The target was the DUF3783 domain-containing protein from Terrisporobacter sp.

Target sequence: MSFEKLNQSSISNINDRSCMIIVNFNKKECSMIKNIGRLVGIKDFIFVDSKSGKTIIKDILNDSISDDNEEVWTNKALIFNNITQLKINGFLDSLKKMKMARPLSAVVTDTTIDWTLNKLVYNLIQERQALKSGQTLNH

Starting antibody Fv, with heavy (HC) and light (LC) chains each numbered sequentially: VH: EVQLVESGGGLVQPGGSLRLSCAASGFTFDDYDMTWVRQAPGKGLEWVSYITSDGLKTYYADSVKGRFTISRDNSKNTLYLQMNSLRAEDTAVYYCARASWIDDLLLLDVWGQGTLVTVSS VL: DIQMTQSPSSLSASVGDRVTITCQASQDILGQLNWYQQKPGKAPKLLIYDADTLYTGVPSRFSGSGSGTDFTFTISSLQPEDIATYYCQQYLRFPLTFGQGTKVEIK

Backbone model:
Amino acid sequence: MSFEKLNQSSISNINDRSCMIIVNFNKKECSMIKNIGRLVGIKDFIFVDSKSGKTIIKDILNDSISDDNEEVWTNKALIFNNITQLKINGFLDSLKKMKMARPLSAVVTDTTIDWTLNKLVYNLIQERQALKSGQTLNH
Amino acid sequence: EVQLVESGGGLVQPGGSLRLSCAASGFTFDDYDMTWVRQAPGKGLEWVSYITSDGLKTYYADSVKGRFTISRDNSKNTLYLQMNSLRAEDTAVYYCARASWIDDLLLLDVWGQGTLVTVSS
Amino acid sequence: DIQMTQSPSSLSASVGDRVTITCQASQDILGQLNWYQQKPGKAPKLLIYDADTLYTGVPSRFSGSGSGTDFTFTISSLQPEDIATYYCQQYLRFPLTFGQGTKVEIK
């Protein structure tokens, strides 16, 4: 798919690490997420929770994660960086078949890479409220 | 029928300890997060503690942090609240509740009938 | 912590009346608000989640609305079995917090 090649090889203004950022899932859920990811060809995972809420997405992608956020928000989220739409769809379909709660979902963009995790999650909640019809794969 | 039944309440002196239990039936217990909510006589609802379905993450209200411990035994379908260093202000009916996730929405959708804890000299 | 303030603390109304309860959050809770009913001597029961969505089996005379910090709960036509205390509850962040409750009585 031509979109997949563009995400993997051509644009230097988006972080080229092909990974998922996994937000606020428990250890059992994280293990299931890793297994689903590997089946659809996603092999790189970054696990965070609300303690990392003040960390900028770019820094999370560079493994420069702080735990200085004292607010403990409850929302679960999946954030895809440089992952093809085919793999994202396969992942989300598999999650639904496993009957896991469907979390907020986003793709890292030129805009969102500079946001804090707090801001990204807050924005996703607002977008979900505006739509009330399902997940928005952001931007 | 989905059901939660609390037990272990009673009269205890200040500084004492009690362990509350919540027996779950009619659903797959280890698929759900669980929580304790209390209600002092004539007062409103106050959240106490929360535990994830795998038992590995716990959260506490500041008023009980360091004194209360939430735990669960998924093999016995039972939620627990160990209450140490009890104070008069801990006097309340204690409810366990099932925390359900519909997508990213958190609901307390099943409640037990509560167990009374009285802390008095 | 996010404080939830309900108004009024109590009210009396006649059967068939429209009843309105308000809930104000101390900060934007992004619509992450639930409503519970507690009848005298009973455990709370979930009525509404996500600010405006009826939980399964809940009669349609109950409704919720609002966003940001200001939320409203409405009983369109009060019935005798609706005598209860009603609580709002936010779940955006721990600690989870409830409003202080609104007692609804029949005149």
């Amino acid at each position: 798919m031509s979109f997949e090649k563009l995400n993997q090889s051509s644009i230097s203004n988006i972080n080229d690490r092909s990974c998922m950022i996994i937000v606020n899932f428990n250890k059992k859920e994280c293990s299931m997420i890793k297994n689903i990811g590997r089946l659809v060809g996603i092999k790189d995972f970054i696990f965070v929770d609300s303690k990392s809420g003040k960390t900028i997405i770019k820094d999370i992608l560079n493994d420069s994660i702080s735990d200085d956020n004292e607010e403990v928000w409850t929302n679960k989220a999946l954030i895809f960086n440089n992952i093809t739409q085919l793999k994202i769809n396969g992942f989300l379909d598999s999650l639904k078949k496993m009957k896991m709660a469907r979390p907020l979902s986003a793709v890292v963009t030129d805009t969102t890479i500079d946001w804090t995790l707090n801001k990204l999650v807050y924005n996703l909640i607002q977008e979900r409220q505006a739509l009330k019809s399902g997940q928005t794969l952001n931007h | 029928e989905v059901q939660l039944v609390e037990s272990g309440g009673g009269l205890v002196q200040p500084g004492g300890s009690l362990r509350l239990s919540c027996a779950a039936s009619g659903f797959t217990f280890d698929d759900y997060d669980m929580t304790w909510v209390r209600q002092a006589p004539g007062k409103g609802l106050e959240w106490v503690s929360y535990i994830t379905s795998d038992g590995l993450k716990t959260y506490y209200a500041d008023s009980v942090k360091g004194r209360f411990t939430i735990s669960r035994d998924n093999s016995k379908n039972t939620l627990y609240l160990q209450m140490n260093s009890l104070r008069a202000e801990d006097t309340a009916v204690y409810y366990c509740a099932r925390a359900s996730w519909i997508d990213d929405l958190l609901l307390l959708d099943v409640w037990g009938q509560g167990t009374l804890v009285t802390v008095s000299s | 912590d996010i404080q939830m303030t309900q108004s009024p603390s109590s009210l009396s109304a006649s059967v068939g009346d429209r009843v309105t309860i308000t809930c104000q959050a101390s900060q934007d809770i992004l619509g992450q608000l639930n409503w519970y009913q507690q009848k005298p001597g009973k455990a709370p029961k979930l009525l509404i989640y996500d600010a405006d969505t009826l939980y399964t089996g809940v009669p349609s005379r109950f409704s919720g609305s609002g966003s940001g910090t200001d939320f409203t709960f409405t009983i369109s036509s009060l019935q005798p079995e609706d005598i209860a205390t009603y609580y709002c509850q936010q779940y955006l962040r721990f600690p989870l917090t409830f409003g202080q409750g609104t007692k609804v009585e029949i005149k």

All the structures and binding effects described here were computed rather than measured.

The first mutant was LC L30Q, in CDR-L1. The leucine lay against Y122, I125 and Q126 on a target helix, its backbone hydrogen-bonded to target Q129. The calculation strongly disfavored the replacement. The complex could no longer be modelled with confidence, so we can only infer that polar glutamine was a poor cover for this partly hydrophobic surface.

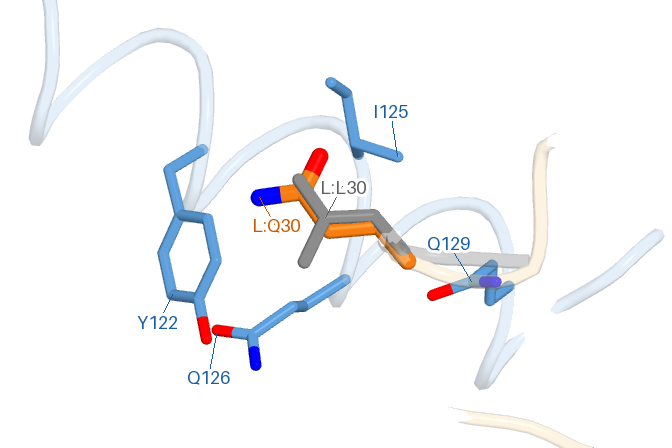
LC L30Q laid onto the earlier pose, with the old side chain gray, the new one orange, and target Y122, I125, Q126 and Q129 blue. In every panel, a dashed line is a polar contact in that particular model; some don't hold up in repeat predictions, and the text doesn't count them.

Next came LC R93K, in CDR-L3, where arginine touched target E71, V72 and W73 and formed a salt bridge with E71. This mutant was predicted to bind more tightly and became the running best. Lysine kept the salt bridge and the packing against E71 and W73 but let go of V72. Those contacts did not explain the gain.

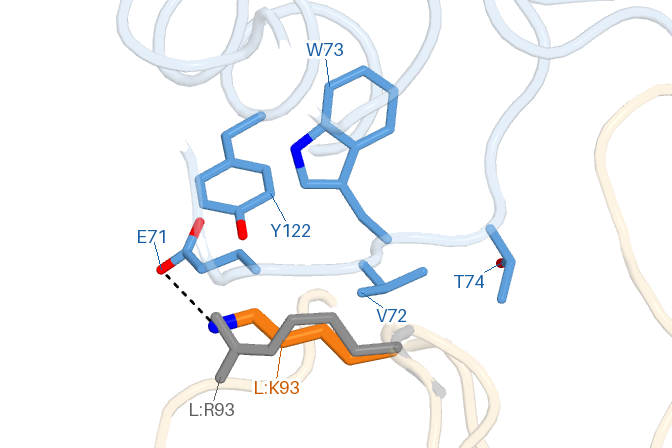
LC R93K beside target E71, V72 and W73.

At the same position, LC K93F put an aromatic ring in place of the lysine paired with target E71. Predicted binding was weaker. Phenylalanine touched target E71, W73 and Y122, but the salt bridge was gone, as were the backbone hydrogen bonds from LC Y91 and L92 to target T74. The ring's packing probably could not repay those polar losses.

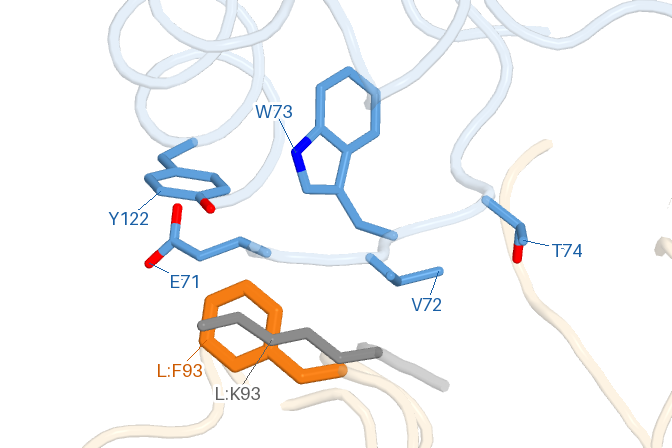
LC K93F with target E71, W73, T74 and Y122.

LC L30Y/L92Q changed both the leucine on the target helix and the one whose backbone bonded to that of target T74. The pair was disfavored. Tyrosine covered the same helix residues, and glutamine kept the backbone bond and added a hydrogen bond to target N75, while LC Q32 lost contact with target I125. Crowding may have been the cost, but neither replacement could be blamed alone.

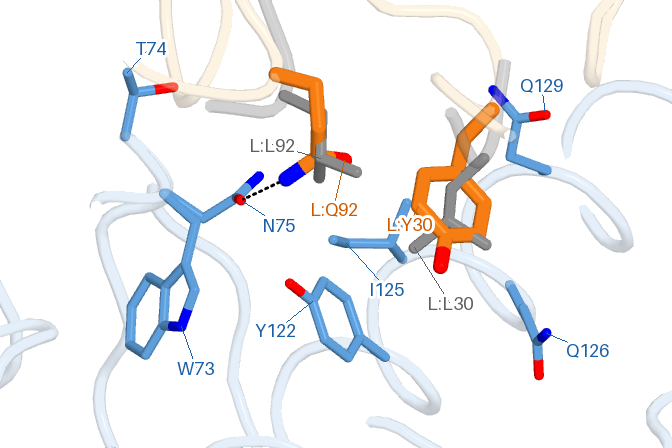
LC L30Y/L92Q near target T74, N75, Y122, I125 and Q126.

Over in CDR-H2, HC Y59G removed a ring that rested on target V72. The mutant was predicted to bind much more weakly. Glycine made no lasting contact, and other interactions went too, including the bond from LC Y91 to target T74. Uncovering the valine and making the backbone more flexible could both have contributed.

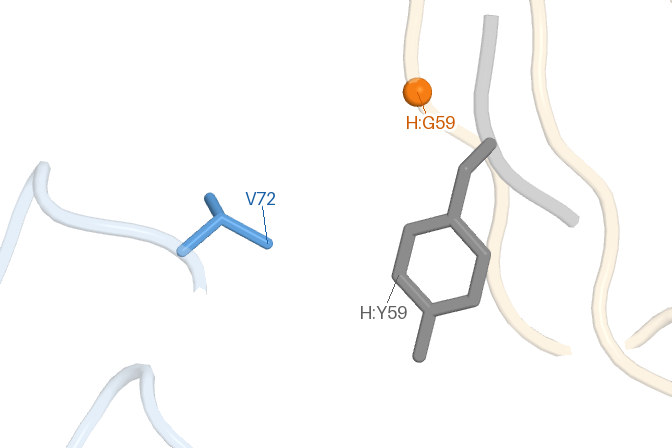
HC Y59G opposite target V72.

LC L92V was a single replacement of the leucine paired, backbone to backbone, with target T74. It was heavily disfavored by the calculation. Valine only grazed target W73 and N75, and both it and LC Y91 lacked the bond to T74. Since glutamine had preserved the pairing, valine's branching close to the main chain may have distorted the loop.

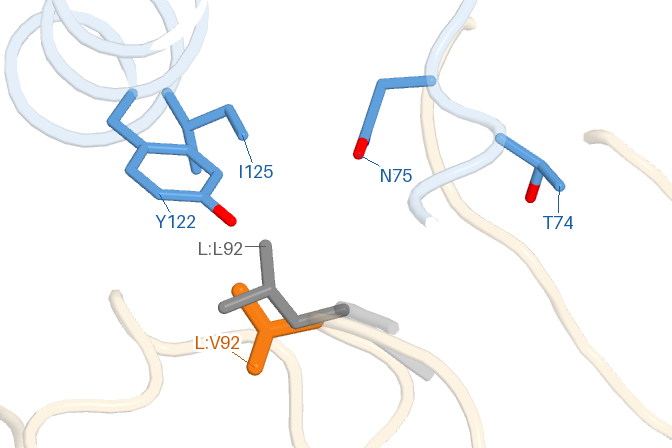
LC L92V with target T74, N75, Y122 and I125.

Then came LC D50A/L96D. In the running best, the CDR-L2 aspartate formed salt bridges with target R128 and K132 and a hydrogen bond with Q129, while the CDR-L3 leucine just brushed target T74. Predicted binding was about the same, and the running best stayed. Alanine scarcely reached the helix and the new aspartate found no steady partner, but LC L92 and K93 gained packing on target Y122. Either the lost salt bridges were worth little or other changes offset them.

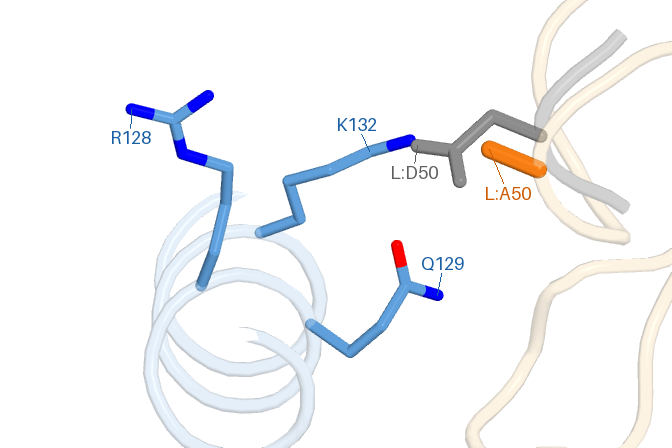
LC D50A facing target R128, Q129 and K132.

In CDR-H3, HC W101Y/L108F replaced a tryptophan lying against target T74 and K76 and a leucine with no stable target contact. The calculation favored the pair, and both were carried forward. Tyrosine still touched K76 and now hydrogen-bonded to the T74 backbone, while phenylalanine stayed off the target. Nearby, HC D104 gained a bond to target N75 and HC L106 reached T74, though some contacts with target R128 lapsed. The tyrosine hydroxyl offered a plausible explanation, but an indirect effect of phenylalanine could not be excluded.

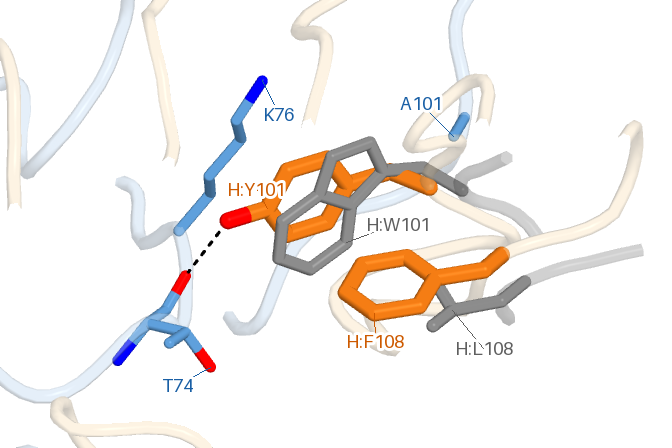
HC W101Y/L108F with target T74, K76 and A101.

HC D54L changed a CDR-H2 aspartate that touched target K27 and hydrogen-bonded to its backbone. This one was predicted to bind more weakly. Leucine leaned on target K27 and K28 without that bond. A site flanked by lysines likely suited an acidic hydrogen-bond acceptor better than a hydrocarbon.

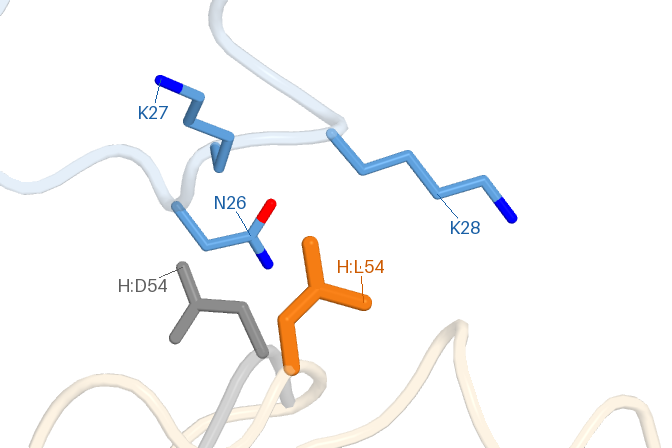
HC D54L next to target N26, K27 and K28.

Two residues along, HC L56D replaced a leucine that had touched target K27 at the start but had no steady contact in the running best. Tighter binding was predicted, making this the new running best. Aspartate packed against target N26 and K27, bonded to the K27 backbone and formed a salt bridge with its side chain. HC D54 also picked up target K28. The carboxylate apparently matched both the charge and the available backbone of this patch.

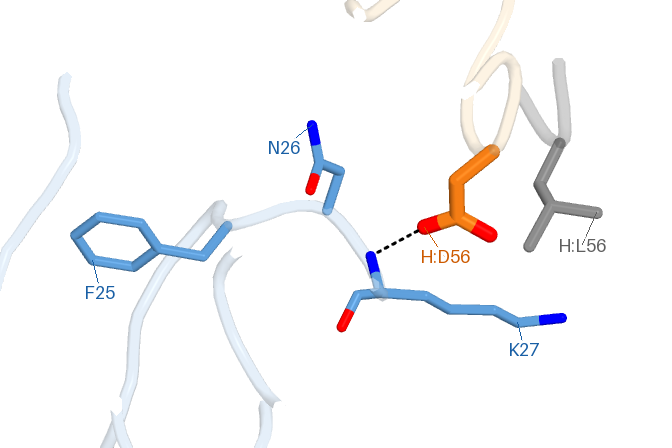
HC L56D alongside target F25, N26 and K27.

LC K93R restored the original arginine where lysine was touching target W73 and pairing with E71. The calculation saw essentially no difference, so lysine stayed. Arginine touched target E71, V72 and W73 and hydrogen-bonded to Y122, without the salt bridge. Lysine's earlier advantage therefore seemed to depend on the rest of the design.

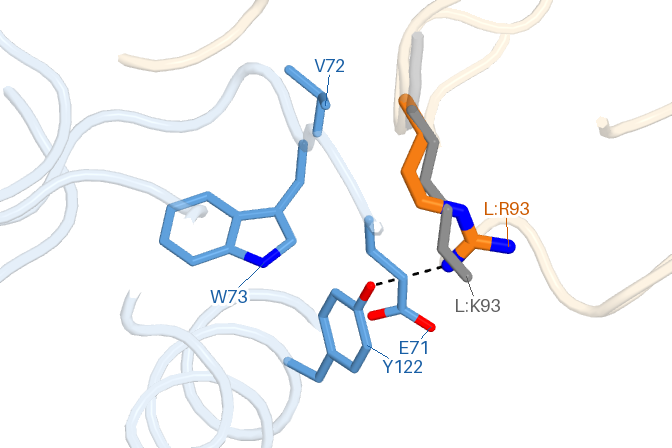
LC K93R among target E71, V72, W73 and Y122.

Back in CDR-H3, HC D103L replaced an aspartate resting against target R102. Predicted binding became far weaker. Leucine still touched R102, but HC Y101 and L106 lost their contacts with target T74, and HC D56 its bond to the target K27 backbone. The acid may have complemented the arginine's charge and helped position the loop.

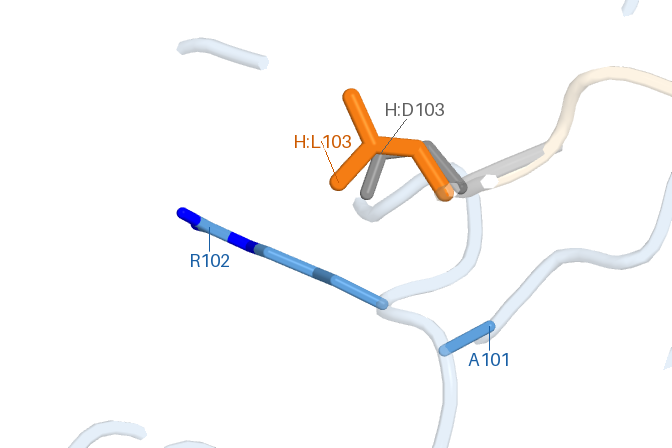
HC D103L near target A101 and R102.

The following mutant spanned both chains, HC Y101V/LC D50P. The tyrosine engaged target T74 and K76, and the aspartate target R128, Q129 and K132. The combination was disfavored. Valine only skimmed target A101 and proline target K132, while HC D104 lost its hydrogen bonds to target N75 and R102. Losing LC D50 had been tolerated in an earlier pair, which cast suspicion on valine, but proline might have strained its own loop.

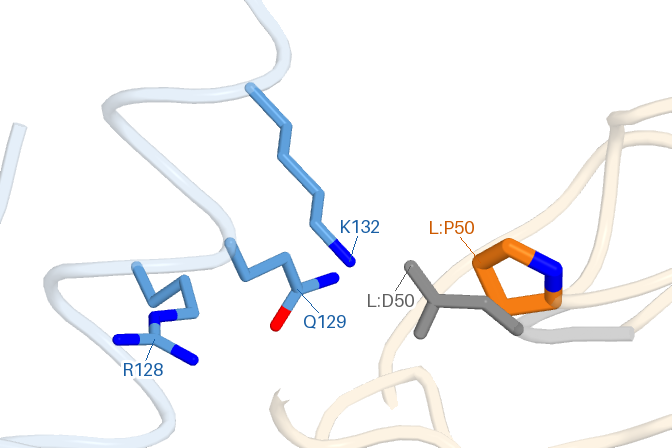
LC D50P with target R128, Q129 and K132.

LC T53A trimmed a CDR-L2 threonine that made only glancing contact with target K132. Predicted binding hardly changed, and the replacement was not kept. Alanine had no persistent contact, consistent with a rim position that contributed little.

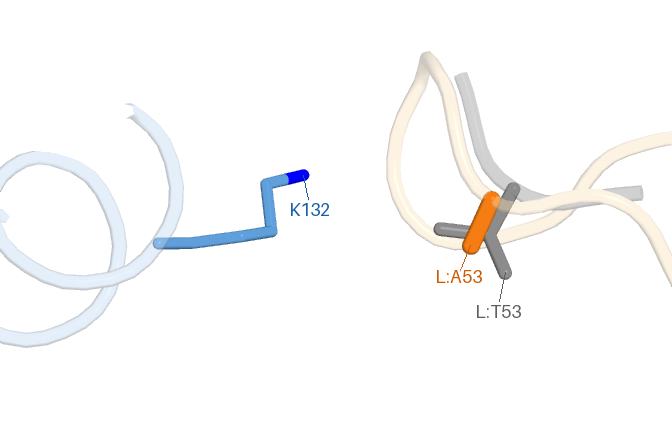
LC T53A beside target K132.

HC D31G/D104L removed two acids. HC D31, in CDR-H1, paired with target K28. HC D104 formed a salt bridge with target R128, bonded to target N75 and the R102 backbone, and touched target L104. The calculation strongly disfavored this mutant. The antibody took a different pose, with glycine just reaching target M1 and H139 and leucine lying on target F80, L92, S105 and A106. One or both acids had presumably held the original orientation.

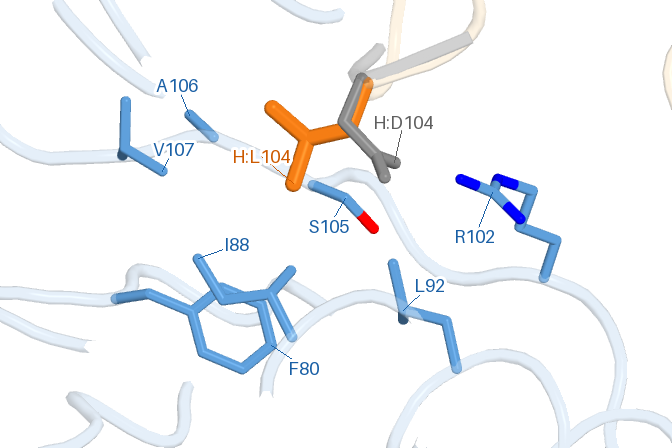
HC D104L, with the old binder laid onto the new pose, near target F80, L92, S105 and A106.

HC D104R reversed the charge of that same aspartate, the partner of target N75, R102 and R128. Much weaker binding was predicted. The pose shifted, and arginine lay against target R102, P103, L104 and R128 without the aspartate's polar bonds. Repulsion from nearby R102 was a likely cause, even though HC D103 gained a salt bridge to it.

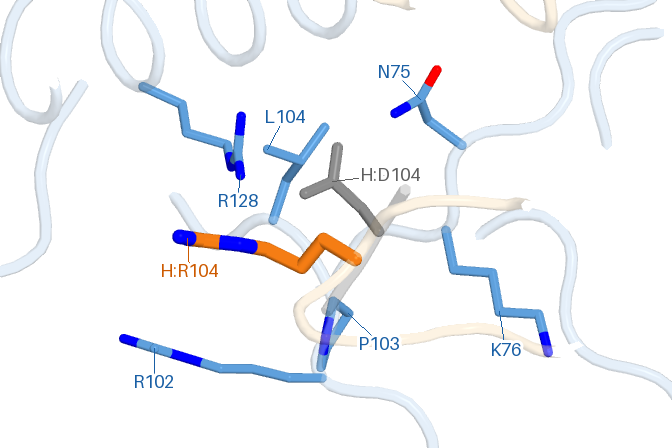
HC D104R among target R102, P103, L104 and R128.

The overall best design thus carried HC L56D/W101Y/L108F and LC R93K, and was predicted to bind far more tightly than the start, with a confidently modelled interface.

Final design: VH: EVQLVESGGGLVQPGGSLRLSCAASGFTFDDYDMTWVRQAPGKGLEWVSYITSDGDKTYYADSVKGRFTISRDNSKNTLYLQMNSLRAEDTAVYYCARASYIDDLLLFDVWGQGTLVTVSS VL: DIQMTQSPSSLSASVGDRVTITCQASQDILGQLNWYQQKPGKAPKLLIYDADTLYTGVPSRFSGSGSGTDFTFTISSLQPEDIATYYCQQYLKFPLTFGQGTKVEIK

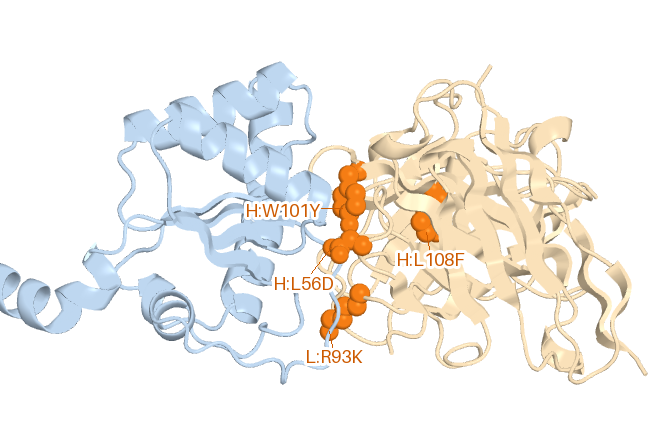
The whole final complex, with the target pale blue, the binder pale orange and side chains that differ from the start as orange spheres.

So what did this target want from a binder? The predictions favored acids facing its basic patches: HC D54 and D56 at target N26 to K28, and HC D103 and D104 around target R102 and R128. They favored hydrogen bonds along the target loop from V72 to N75, supplied by the backbones of LC Y91, L92 and F94 and by HC Y101, whose benefit was seen only together with HC F108. They also favored a basic side chain at LC 93 near target E71, the ring of HC Y59 on target V72, and hydrophobic LC L30 on the helix at target Y122 and I125.

The calculations argued against leucine in place of HC D54 or D103, a positive charge at HC 104, glycine at HC 59, glutamine at LC 30, valine at LC 92 and phenylalanine at LC 93. The CDR-L2 rim appeared more forgiving, at least of alanine. Overall, the favored designs added well-matched polar contacts while leaving the backbone pairing and hydrophobic cover intact.